Reading an antibody interface on acyl carrier protein, one replacement at a time

The target is an acyl carrier protein from Trypanosomatidae, a member of the small helical protein family that carries growing fatty acid chains. The binder is an antibody Fv with a heavy chain (HC) and a light chain (LC), and every chain is numbered sequentially from its first residue.

Target: GSHMNDVLTRVLEVVKNFEKVDASKVTPESHFVKDLGLNALDVVEVVFAIEQEFILDIPDHDAEKIQSIPDAVEYIAQNPMAK

The site combines the target's N-terminal tail (G1, S2), its first helix (M4 to K16), a loop at T27, P28 and E29, and a late helix from P70 to Q78. Nonpolar side chains such as M4, L8 and P70 sit among acidic ones: D6, E13, E29 and E74.

Starting binder, VH then VL: VH: QVQLPESGPRLVKPSETLSLTCSVSGESISRSKGRWTWIRQHPGKGLEWIGNIYYDGSTDYSPSLKTRLTISIDTSKNQFYLRLNSATAADTAVYYCARSGGLLFSGVIYFYFDYVWGQGTTVTVSS VL: DIVMTQSPLSLPVTPGEPASISCRSSQSLYDDDGFINLDWYLQKPGQSPQLLIYLVNLRASGVPDRFSGSGSGTYFTLKISRVEAEDVGVYYCMQDSDGRLTFGQGTKVEIK

Predicted structure:
């Protein structure tokens, strides 16, 4: 399949498995706060879980811009270090 | 939960205009950056795409129907519409409205990836 | 326009056995910078179509994991690992090319 399709699949699974997330509410365009009800600390933890899935160390200035599934997918897909 | 009931006359005379309404509930057309779609299914046949309309009023039309086709939207009523001029017996079908799935990418173009379909309404074009 | 061709058009099945449906596009659906927007729908008898798989391989909400999709380029496959009686109906693949949707002809799955 497409590289983009694979990245989206993995991001969706990470977010669906996050303890405070209702997996049934997760869509490819979900915003972590607005759609999934996460607070600021939860978002940091979700982004950290995404780092672990793709074996990345996302700099703070980039991490703070990741607020949604699309933000994460775009960052990961364009990052040459992502596994 | 999004629902998309179709409504309109079930019998249309040849040469007249086939007109249908899709009433959207459970989601605001004006808030959603989704794509709203008409699809039909001829008796005993497969699915045929008719066209799309977006929240901003822009449209995509099937080339085979384009010259007779108008799709429009009324965000205040949360409805979108199908008009197919100069109806013939070949237009007899079950008509569905649907919300297309898509993905927001780079902040410019949005599509929803989760298609939700209406129940369908049968339109017969006959004398 | 992109033509989608399904095979087989009729697929009699025995519950508990696997099933496979293929879909071939007249042009490559590959997109270097984006997504392959290839979906699978099931239309059960007397119902409207319902989404099973989107973006080649992602299961829609509530779809059991016995359904899987794969493929790339011009060739795509829907697999049912163990067919159940409620899986009968007509399966369609669909591609979306810049808002122009085209469907395969449908594959009728029925109990033999």
């Amino acid at each position: 399949g497409s590289h983009m399709n694979d990245v989206l699949t993995r991001v969706l699974e990470v977010v669906k498995n996050f303890e405070k997330v209702d997996a049934s509410k997760v869509t490819p365009e979900s915003h972590f706060v607005k759609d999934l009800g996460l607070n600021a600390l939860d978002v940091v933890e979700v982004v950290f879980a995404i780092e672990q899935e793709f074996i990345l160390d996302i700099p703070d200035h980039d991490a703070e811009k990741i607020q949604s599934i699309p933000d994460a997918v775009e960052y990961i897909a364009q990052n040459p270090m992502a596994k | 939960q999004v629902q998309l009931p179709e409504s309109g006359p079930r019998l249309v005379k040849p040469s007249e205009t086939l007109s249908l309404t899709c009433s959207v509930s459970g989601e605001s057309i004006s808030r959603s950056k989704g794509r709203w779609t008409w699809i039909r299914q001829h008796p005993g046949k497969g699915l045929e795409w008719i066209g799309n309309i977006y929240y901003d009023g822009s449209t995509d039309y099937s080339p085979s129907l384009k010259t007779r086709l108008t799709i429009s939207i009324d965000t205040s009523k949360n409805q979108f519409y199908l008009r197919l001029n100069s109806a013939t017996a070949a237009d007899t079908a079950v008509y569905y409205c649907a919300r297309s799935g898509g993905l927001l990418f780079s902040g410019v173009i949005y599509f929803y990836f989760d298609y939700v379909w209406g129940q369908g309404t049968t339109v017969t074009v006959s004398s | 326009d992109i033509v989608m061709t399904q095979s087989p058009l009729s697929l009699p099945v025995t519950p508990g056995e696997p099933a496979s449906i293929s879909c071939r596009s007249s042009q490559s659906l590959y997109d270097d910078d984006g997504f392959i927007n290839l979906d699978w729908y099931l239309q059960k008898p007397g119902q409207s179509p319902q989404l099973l798989i989107y973006l080649v391989n992602l299961r829609a909400s509530g779809v059991p994991d016995r359904f899987s999709g794969s493929g790339s380029g011009t060739y795509f496959t829907l697999k049912i690992s163990r067919v159940e009686a409620e899986d009968v109906g007509v399966y369609y693949c669909m591609q979306d090319s810049d808002g122009r949707l085209t469907f395969g002809q449908g594959t009728k799955v029925e109990i033999k």

In this first model, HC L103, F105, S106 and F113 cover the loop and the late helix, while LC G34, F35, I36, L55 and L58 cover the tail and first helix. Structures and outcomes alike are computed, not measured: each effect on binding reflects how a structure prediction model rates the modelled interface.

Take HC S106->F with LC N57->L and LC L58->T. S106 hydrogen-bonds to target E74, N57 only brushes N5 and T9, and L58 lies against L8, T9 and L12. In which direction does this trio push binding? Upward, by prediction, so the variant becomes the current lead. F106 now covers E74 and Q78 and bonds to E74 through its backbone; L57 rests firmly on N5 and T9, and T58 hydrogen-bonds to T9. The likely reason is added nonpolar cover, though the three replacements cannot be separated.

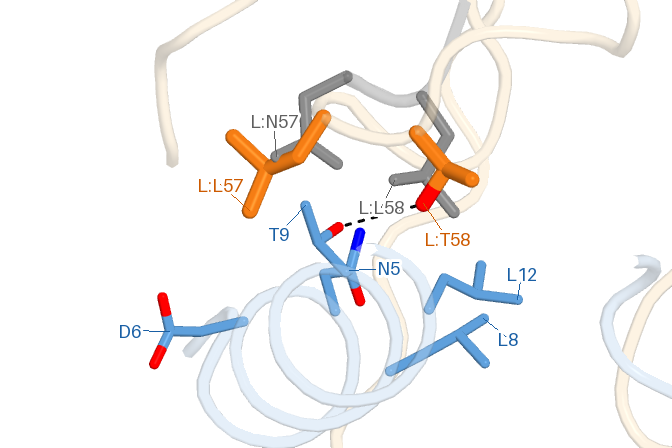
LC L58->T and N57->L near target N5, D6, L8, T9 and L12, with old side chains gray, new ones orange and target residues blue. In every panel, a dashed line is a polar contact in that particular model; the text follows the consensus of the predictions, so the two can differ.

Next come HC F105->L and LC Y30->I. F105 lies against P70, V73 and E74, and Y30 against G1. How should this variant be ranked against the current lead in binding the target? Above it, the model predicts, and it takes over as lead. L105 keeps all three of F105's contacts, while I30 loses steady touch with the target. LC G34 regains a backbone hydrogen bond to S2, but LC R59 gives up a salt bridge with E13. Leucine evidently provides enough nonpolar surface here; beyond that, the contacts do not explain the gain.

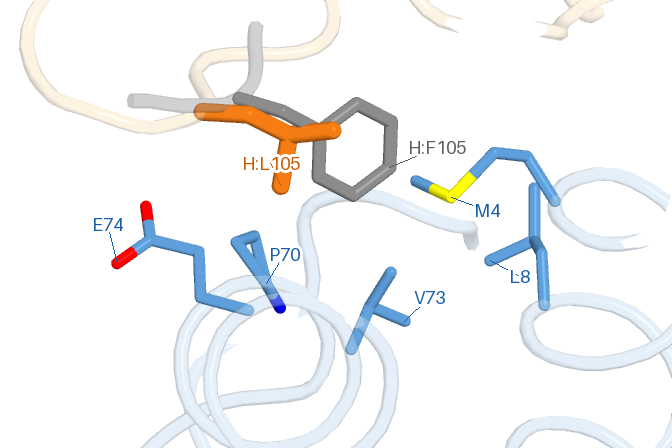
HC F105->L beside target M4, L8, P70, V73 and E74.

Consider HC D114->K and LC I36->Y. D114 merely grazes T27; I36 rests on S2 and its backbone hydrogen-bonds to N5. How would binding shift if the binder took on both? It would likely weaken, so the lead stays. Y36 reproduces both of I36's contacts, but K114 reaches nothing steadily and neighboring HC F113 comes away from P28 and E29. The lost aromatic cover over the loop may be the cost, whichever replacement causes it.

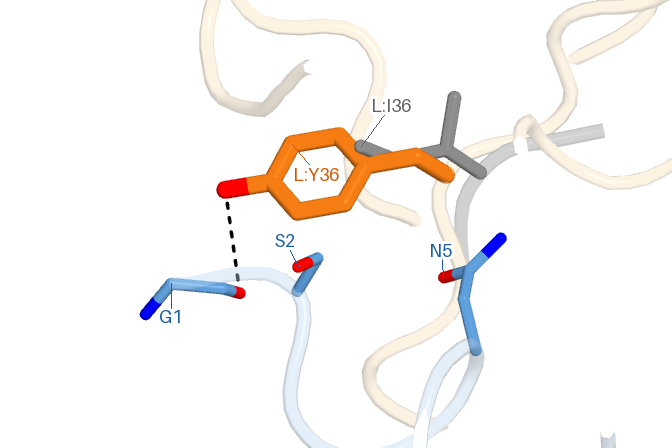
LC I36->Y beside target G1, S2 and N5.

Now sort HC F106->S, LC D33->N and LC F35->I, made together, into one of three bins: stronger binder, weaker binder, or no change. In the lead, F106 covers E74 and Q78 and has its backbone bond to E74, D33 skims M4, and F35 lies on M4. Weaker binder, by prediction; the lead is kept. S106 holds the backbone bond and adds a second hydrogen bond to E74, but its cover of E74 and Q78 is gone. N33 and I35 touch M4 much as before, and HC F113 again leaves P28 and E29. A small polar side chain probably cannot replace the ring's surface at 106.

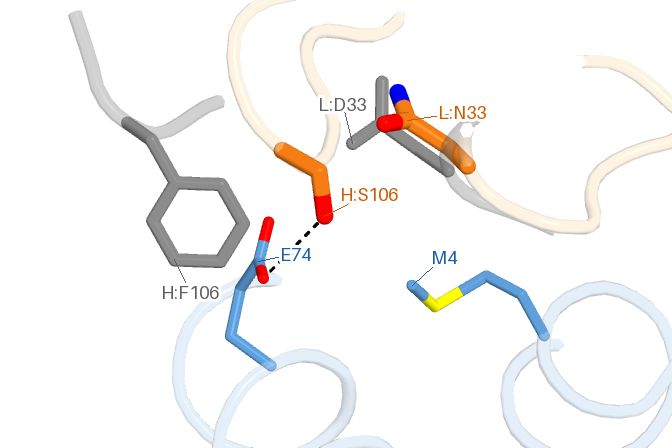
HC F106->S and LC D33->N near target M4 and E74, with the old binder laid onto the new pose.

Should HC R99->L, LC I36->T and LC L55->W go into the affinity-maturation round? R99 has no steady target contact, I36 has its contacts with S2 and N5, and L55 offers a backbone hydrogen bond to N5. No; together they seem to undermine predicted binding, and the lead is unchanged. The binder settles in a different pose. W55 spreads over S2, N5 and D6 but loses the backbone bond, T36 loses both old contacts, and L99 still touches nothing. Tryptophan's bulk may be what shifts the loop, though this trio cannot prove it.

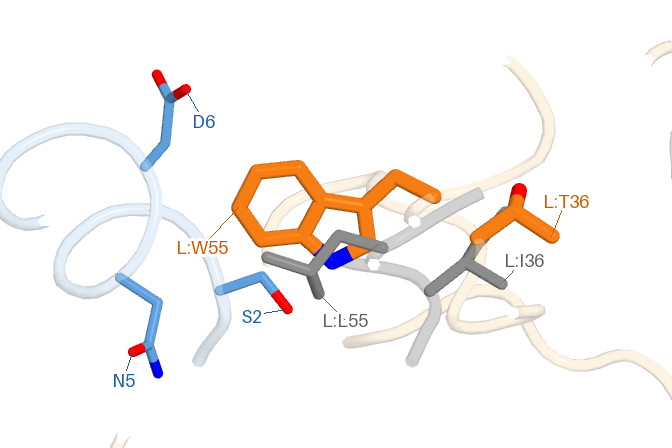
LC L55->W and I36->T near target S2, N5 and D6, with the old binder laid onto the new pose.

Another variant joins HC D114->N, LC F35->M and LC I36->H. D114 grazes T27, F35 rests on M4, and I36 has its usual contacts with S2 and N5. How would you describe the impact on binding? Negative, most likely, and the lead stands. Yet M35 reaches N5 as well as M4, H36 repeats I36's contacts, and R59 regains its salt bridge with E13. The visible losses are N114's faint touch on T27 and F113's contact with E29. These contacts do not explain the result.

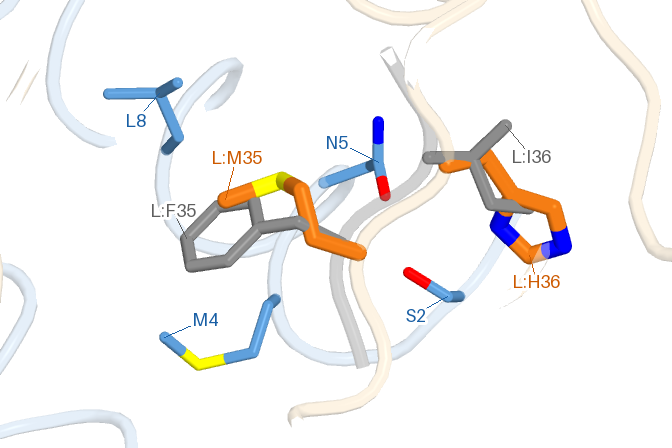
LC F35->M and I36->H beside target S2, M4, N5 and L8.

Then HC G102->K, HC F113->M and LC L55->Q. G102 lightly touches E29, F113 lies on P28 and E29, and L55 has its backbone bond to N5. In which direction do they push binding? Sharply downward, by prediction, so the lead remains. The model no longer settles on a placement for the binder, which leaves no new contacts to interpret. Losing F113's aromatic ring may contribute, but three positions change at once.

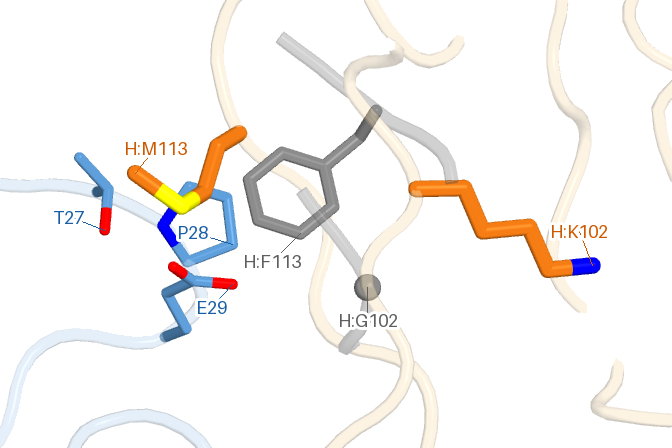
HC F113->M and G102->K near target T27, P28 and E29, with the variant laid onto the earlier design's pose.

HC L104->R, HC Y115->G and LC F35->L form the next variant. L104 just meets P70 and E74, Y115 has no steady contact, and F35 rests on M4. How should it be ranked against the current lead? Far above it, in the model's estimate, and it becomes the new lead. L35 now touches M4, N5 and L8. HC L105 gains M4 while releasing E74, and HC F106 gains M4 and A77. R104 still only skims P70 and E74, G115 touches nothing, and F113 gives up P28 and E29. A compact leucine may let the binder close more snugly around M4, although the gain belongs to the trio.

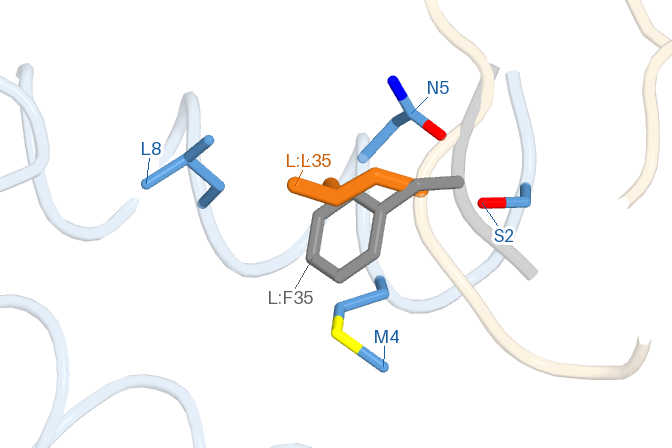
LC F35->L beside target S2, M4, N5 and L8.

What if HC R31->F, HC R104->Q and LC L57->D come together? R31 brushes E29, R104 skims P70 and E74, and L57 now lies on N5, D6 and T9. How would binding to the target shift? It would probably weaken by a large margin, so the lead holds. D57 exchanges its nonpolar cover for a hydrogen bond to T9, F31 loses its touch on E29, Q104 stays where R104 was, and HC Y112 stops resting on E29. All three replacements make the binder more negative, which probably suits an acidic site poorly.

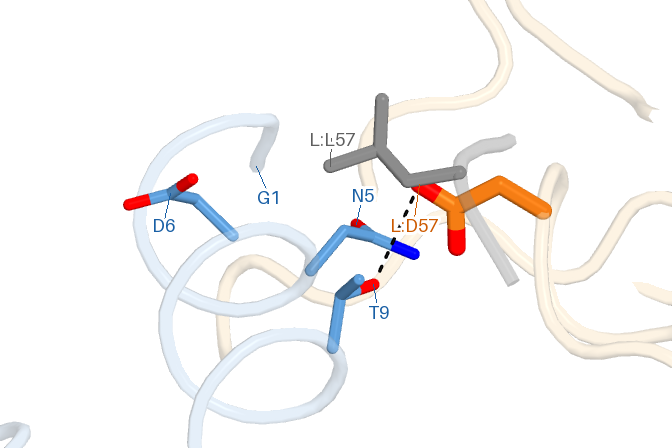
LC L57->D beside target G1, N5, D6 and T9.

Sort HC L103->I, HC L105->F and LC I36->P into a bin: stronger, weaker or no change. L103 covers L8, P28 and P70; L105 covers M4, P70 and V73; I36 rests on S2 and bonds to N5 through its backbone. Weaker binder, and by a wide predicted margin; the lead stays. No dependable placement emerges, so individual contacts cannot be read. Proline's rigid ring may disturb the loop at 36, but the other two replacements could matter equally.

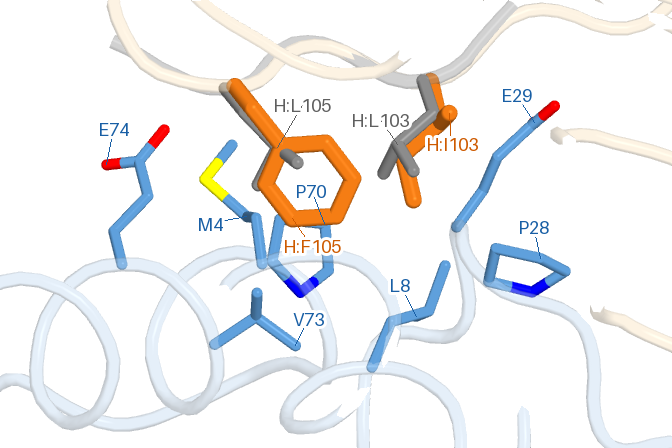
HC L105->F and L103->I near target M4, L8, P28, E29, P70, V73 and E74.

Should HC Y112->S, LC D33->R and LC T58->Q go into the affinity-maturation round? Y112 lies on P28 and E29 and hydrogen-bonds to E29, D33 skims M4, and T58 hydrogen-bonds to T9. No; they seem to undermine predicted binding badly, and the lead is retained. Q58 keeps the bond to T9 and R33 the faint touch on M4, but S112 loses every steady contact. HC L103 trades P70 for E29, L105 drops M4, and F106 drops Q78. Serine is probably too small to do tyrosine's work.

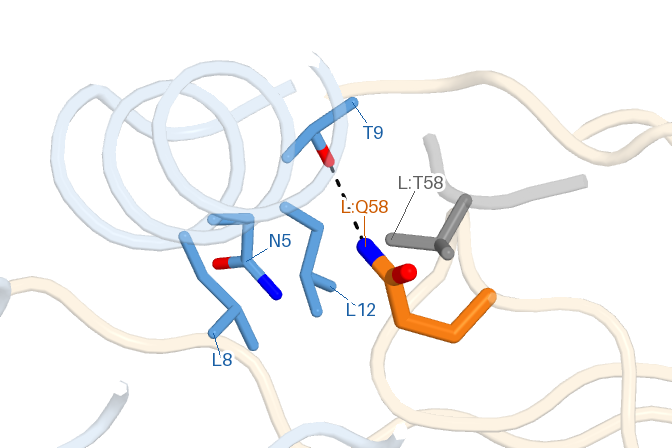
LC T58->Q beside target N5, L8, T9 and L12.

HC L103->F and HC F106->R make a pair. L103 covers L8, P28 and P70; F106 covers M4, E74, A77 and Q78, with its backbone bonded to E74. How would you describe their impact on binding? Negative, most likely, so the lead is unchanged. F103 gains E29 but loses L8. R106 still lies on M4 and E74, yet it loses A77, Q78 and the backbone bond. Arginine's charge could suit E74, but apparently does not make up for the lost cover.

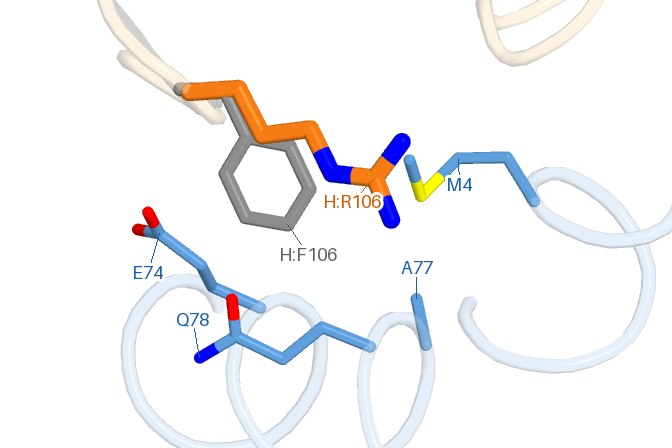
HC F106->R beside target M4, E74, A77 and Q78.

Try HC Y112->F with LC L35->K. Y112 rests on P28 and E29 and hydrogen-bonds to E29, while L35 nestles against M4, N5 and L8. In which direction does the pair push binding? Far downward, according to the prediction; the lead stays. The model finds no reliable placement, so no new contacts can be compared. A charged lysine is probably a poor partner for nonpolar M4 and L8, though F112 also lacks tyrosine's hydroxyl.

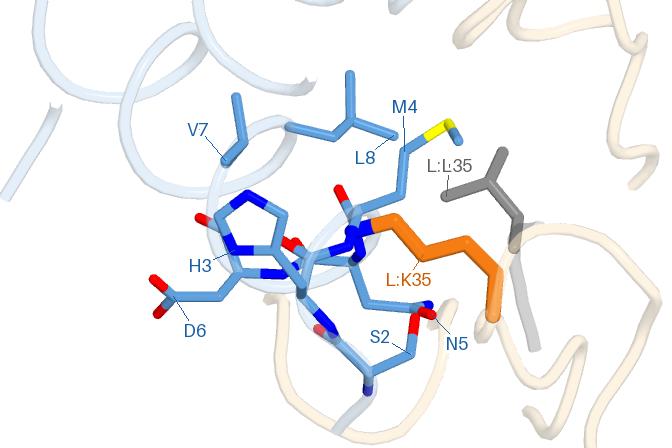
LC L35->K near target S2, H3, M4, N5, D6, V7 and L8, with the variant laid onto the earlier design's pose.

How should a variant with LC L57->H and LC R59->D be ranked against the current lead? L57 covers N5, D6 and T9, and R59 lightly meets E13 and K16. Far below it, the model predicts, so the lead holds. H57 keeps N5 and gains a hydrogen bond to T9 but loses D6; D59 only skims K16; and HC Y112 loses its contacts with E29. Turning a positive side chain negative beside E13 may cause repulsion, though H57 could share the blame.

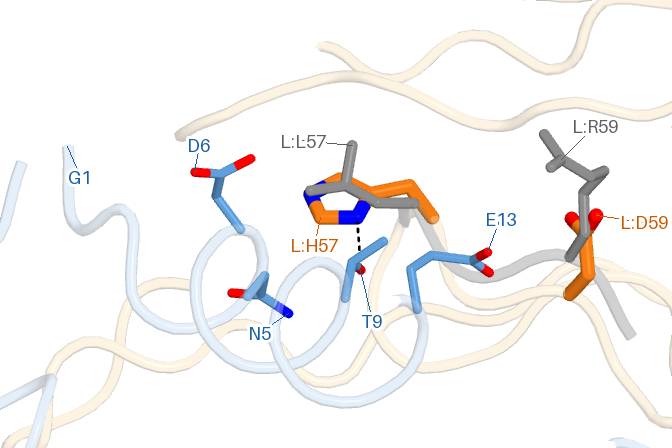
LC L57->H and R59->D beside target G1, N5, D6, T9 and E13.

Finally, LC D33->N and LC L57->A. D33 skims M4, and L57 covers N5, D6 and T9. How would binding shift if the binder took on both? It would likely weaken greatly, and the lead is kept. N33 touches M4 as lightly as D33 did, while A57 barely reaches T9. LC V56 picks up N5, but HC L103 leaves P70 for E29, L105 leaves M4 for E74, and F106 loses Q78. Alanine is probably too small to fill leucine's place.

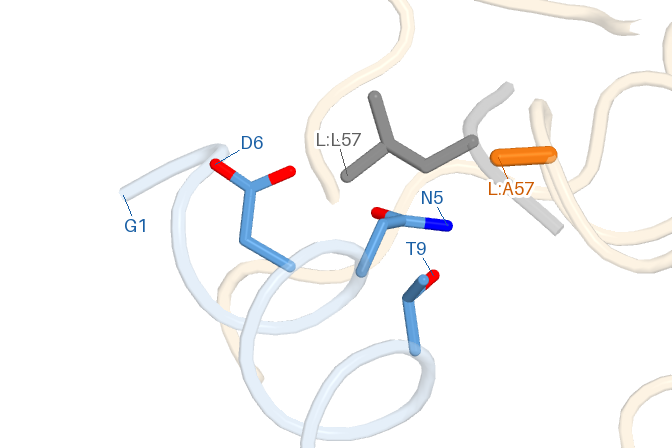
LC L57->A beside target G1, N5, D6 and T9.

The overall best is therefore the variant that brought in HC R104, HC G115 and LC L35, on top of the earlier gains. It is predicted to bind far better than the starting binder.

Final binder, VH then VL: VH: QVQLPESGPRLVKPSETLSLTCSVSGESISRSKGRWTWIRQHPGKGLEWIGNIYYDGSTDYSPSLKTRLTISIDTSKNQFYLRLNSATAADTAVYYCARSGGLRLFGVIYFYFDGVWGQGTTVTVSS VL: DIVMTQSPLSLPVTPGEPASISCRSSQSLIDDDGLINLDWYLQKPGQSPQLLIYLVLTRASGVPDRFSGSGSGTYFTLKISRVEAEDVGVYYCMQDSDGRLTFGQGTKVEIK

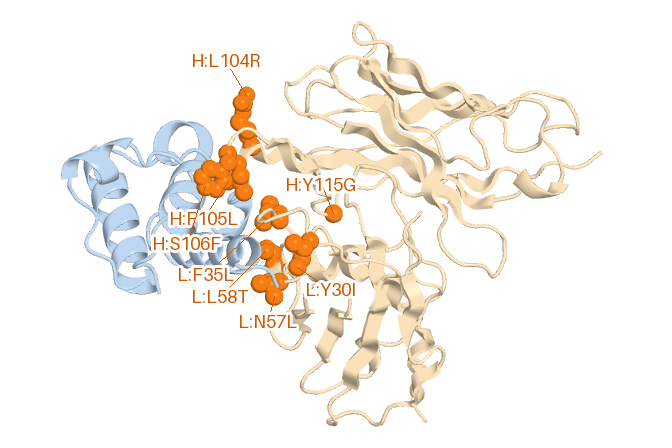
The whole final complex, with the target pale blue, the binder pale orange, and side chains that differ from the start as orange spheres.

What does this target want from a binder? The predictions favor nonpolar side chains of the right size on both chains. On the heavy chain, L103 and L105 cover M4, L8, P28, P70 and V73, and F106 adds a broad ring over the late helix; serine and arginine at 106 both appear in weaker variants. Y112 serves the loop with both its ring and its hydrogen bond to E29.

On the light chain, leucine is favored at 35, where isoleucine, methionine and especially lysine appear in weaker variants, and at 57, where aspartate, histidine and alanine all accompany large predicted losses. I36 is best left alone, since tyrosine, threonine, histidine and proline each arrive with a decline. L55 contributes a backbone bond to N5, and T58 a hydrogen bond to T9.

The patterns also advise against adding negative charge near D6, E13, E29 and E74, shrinking the side chains that provide cover, or putting a charge against M4 and L8. A new hydrogen bond does not reliably repay lost nonpolar contact. Because every variant combines replacements, these remain leanings for each position, not proofs.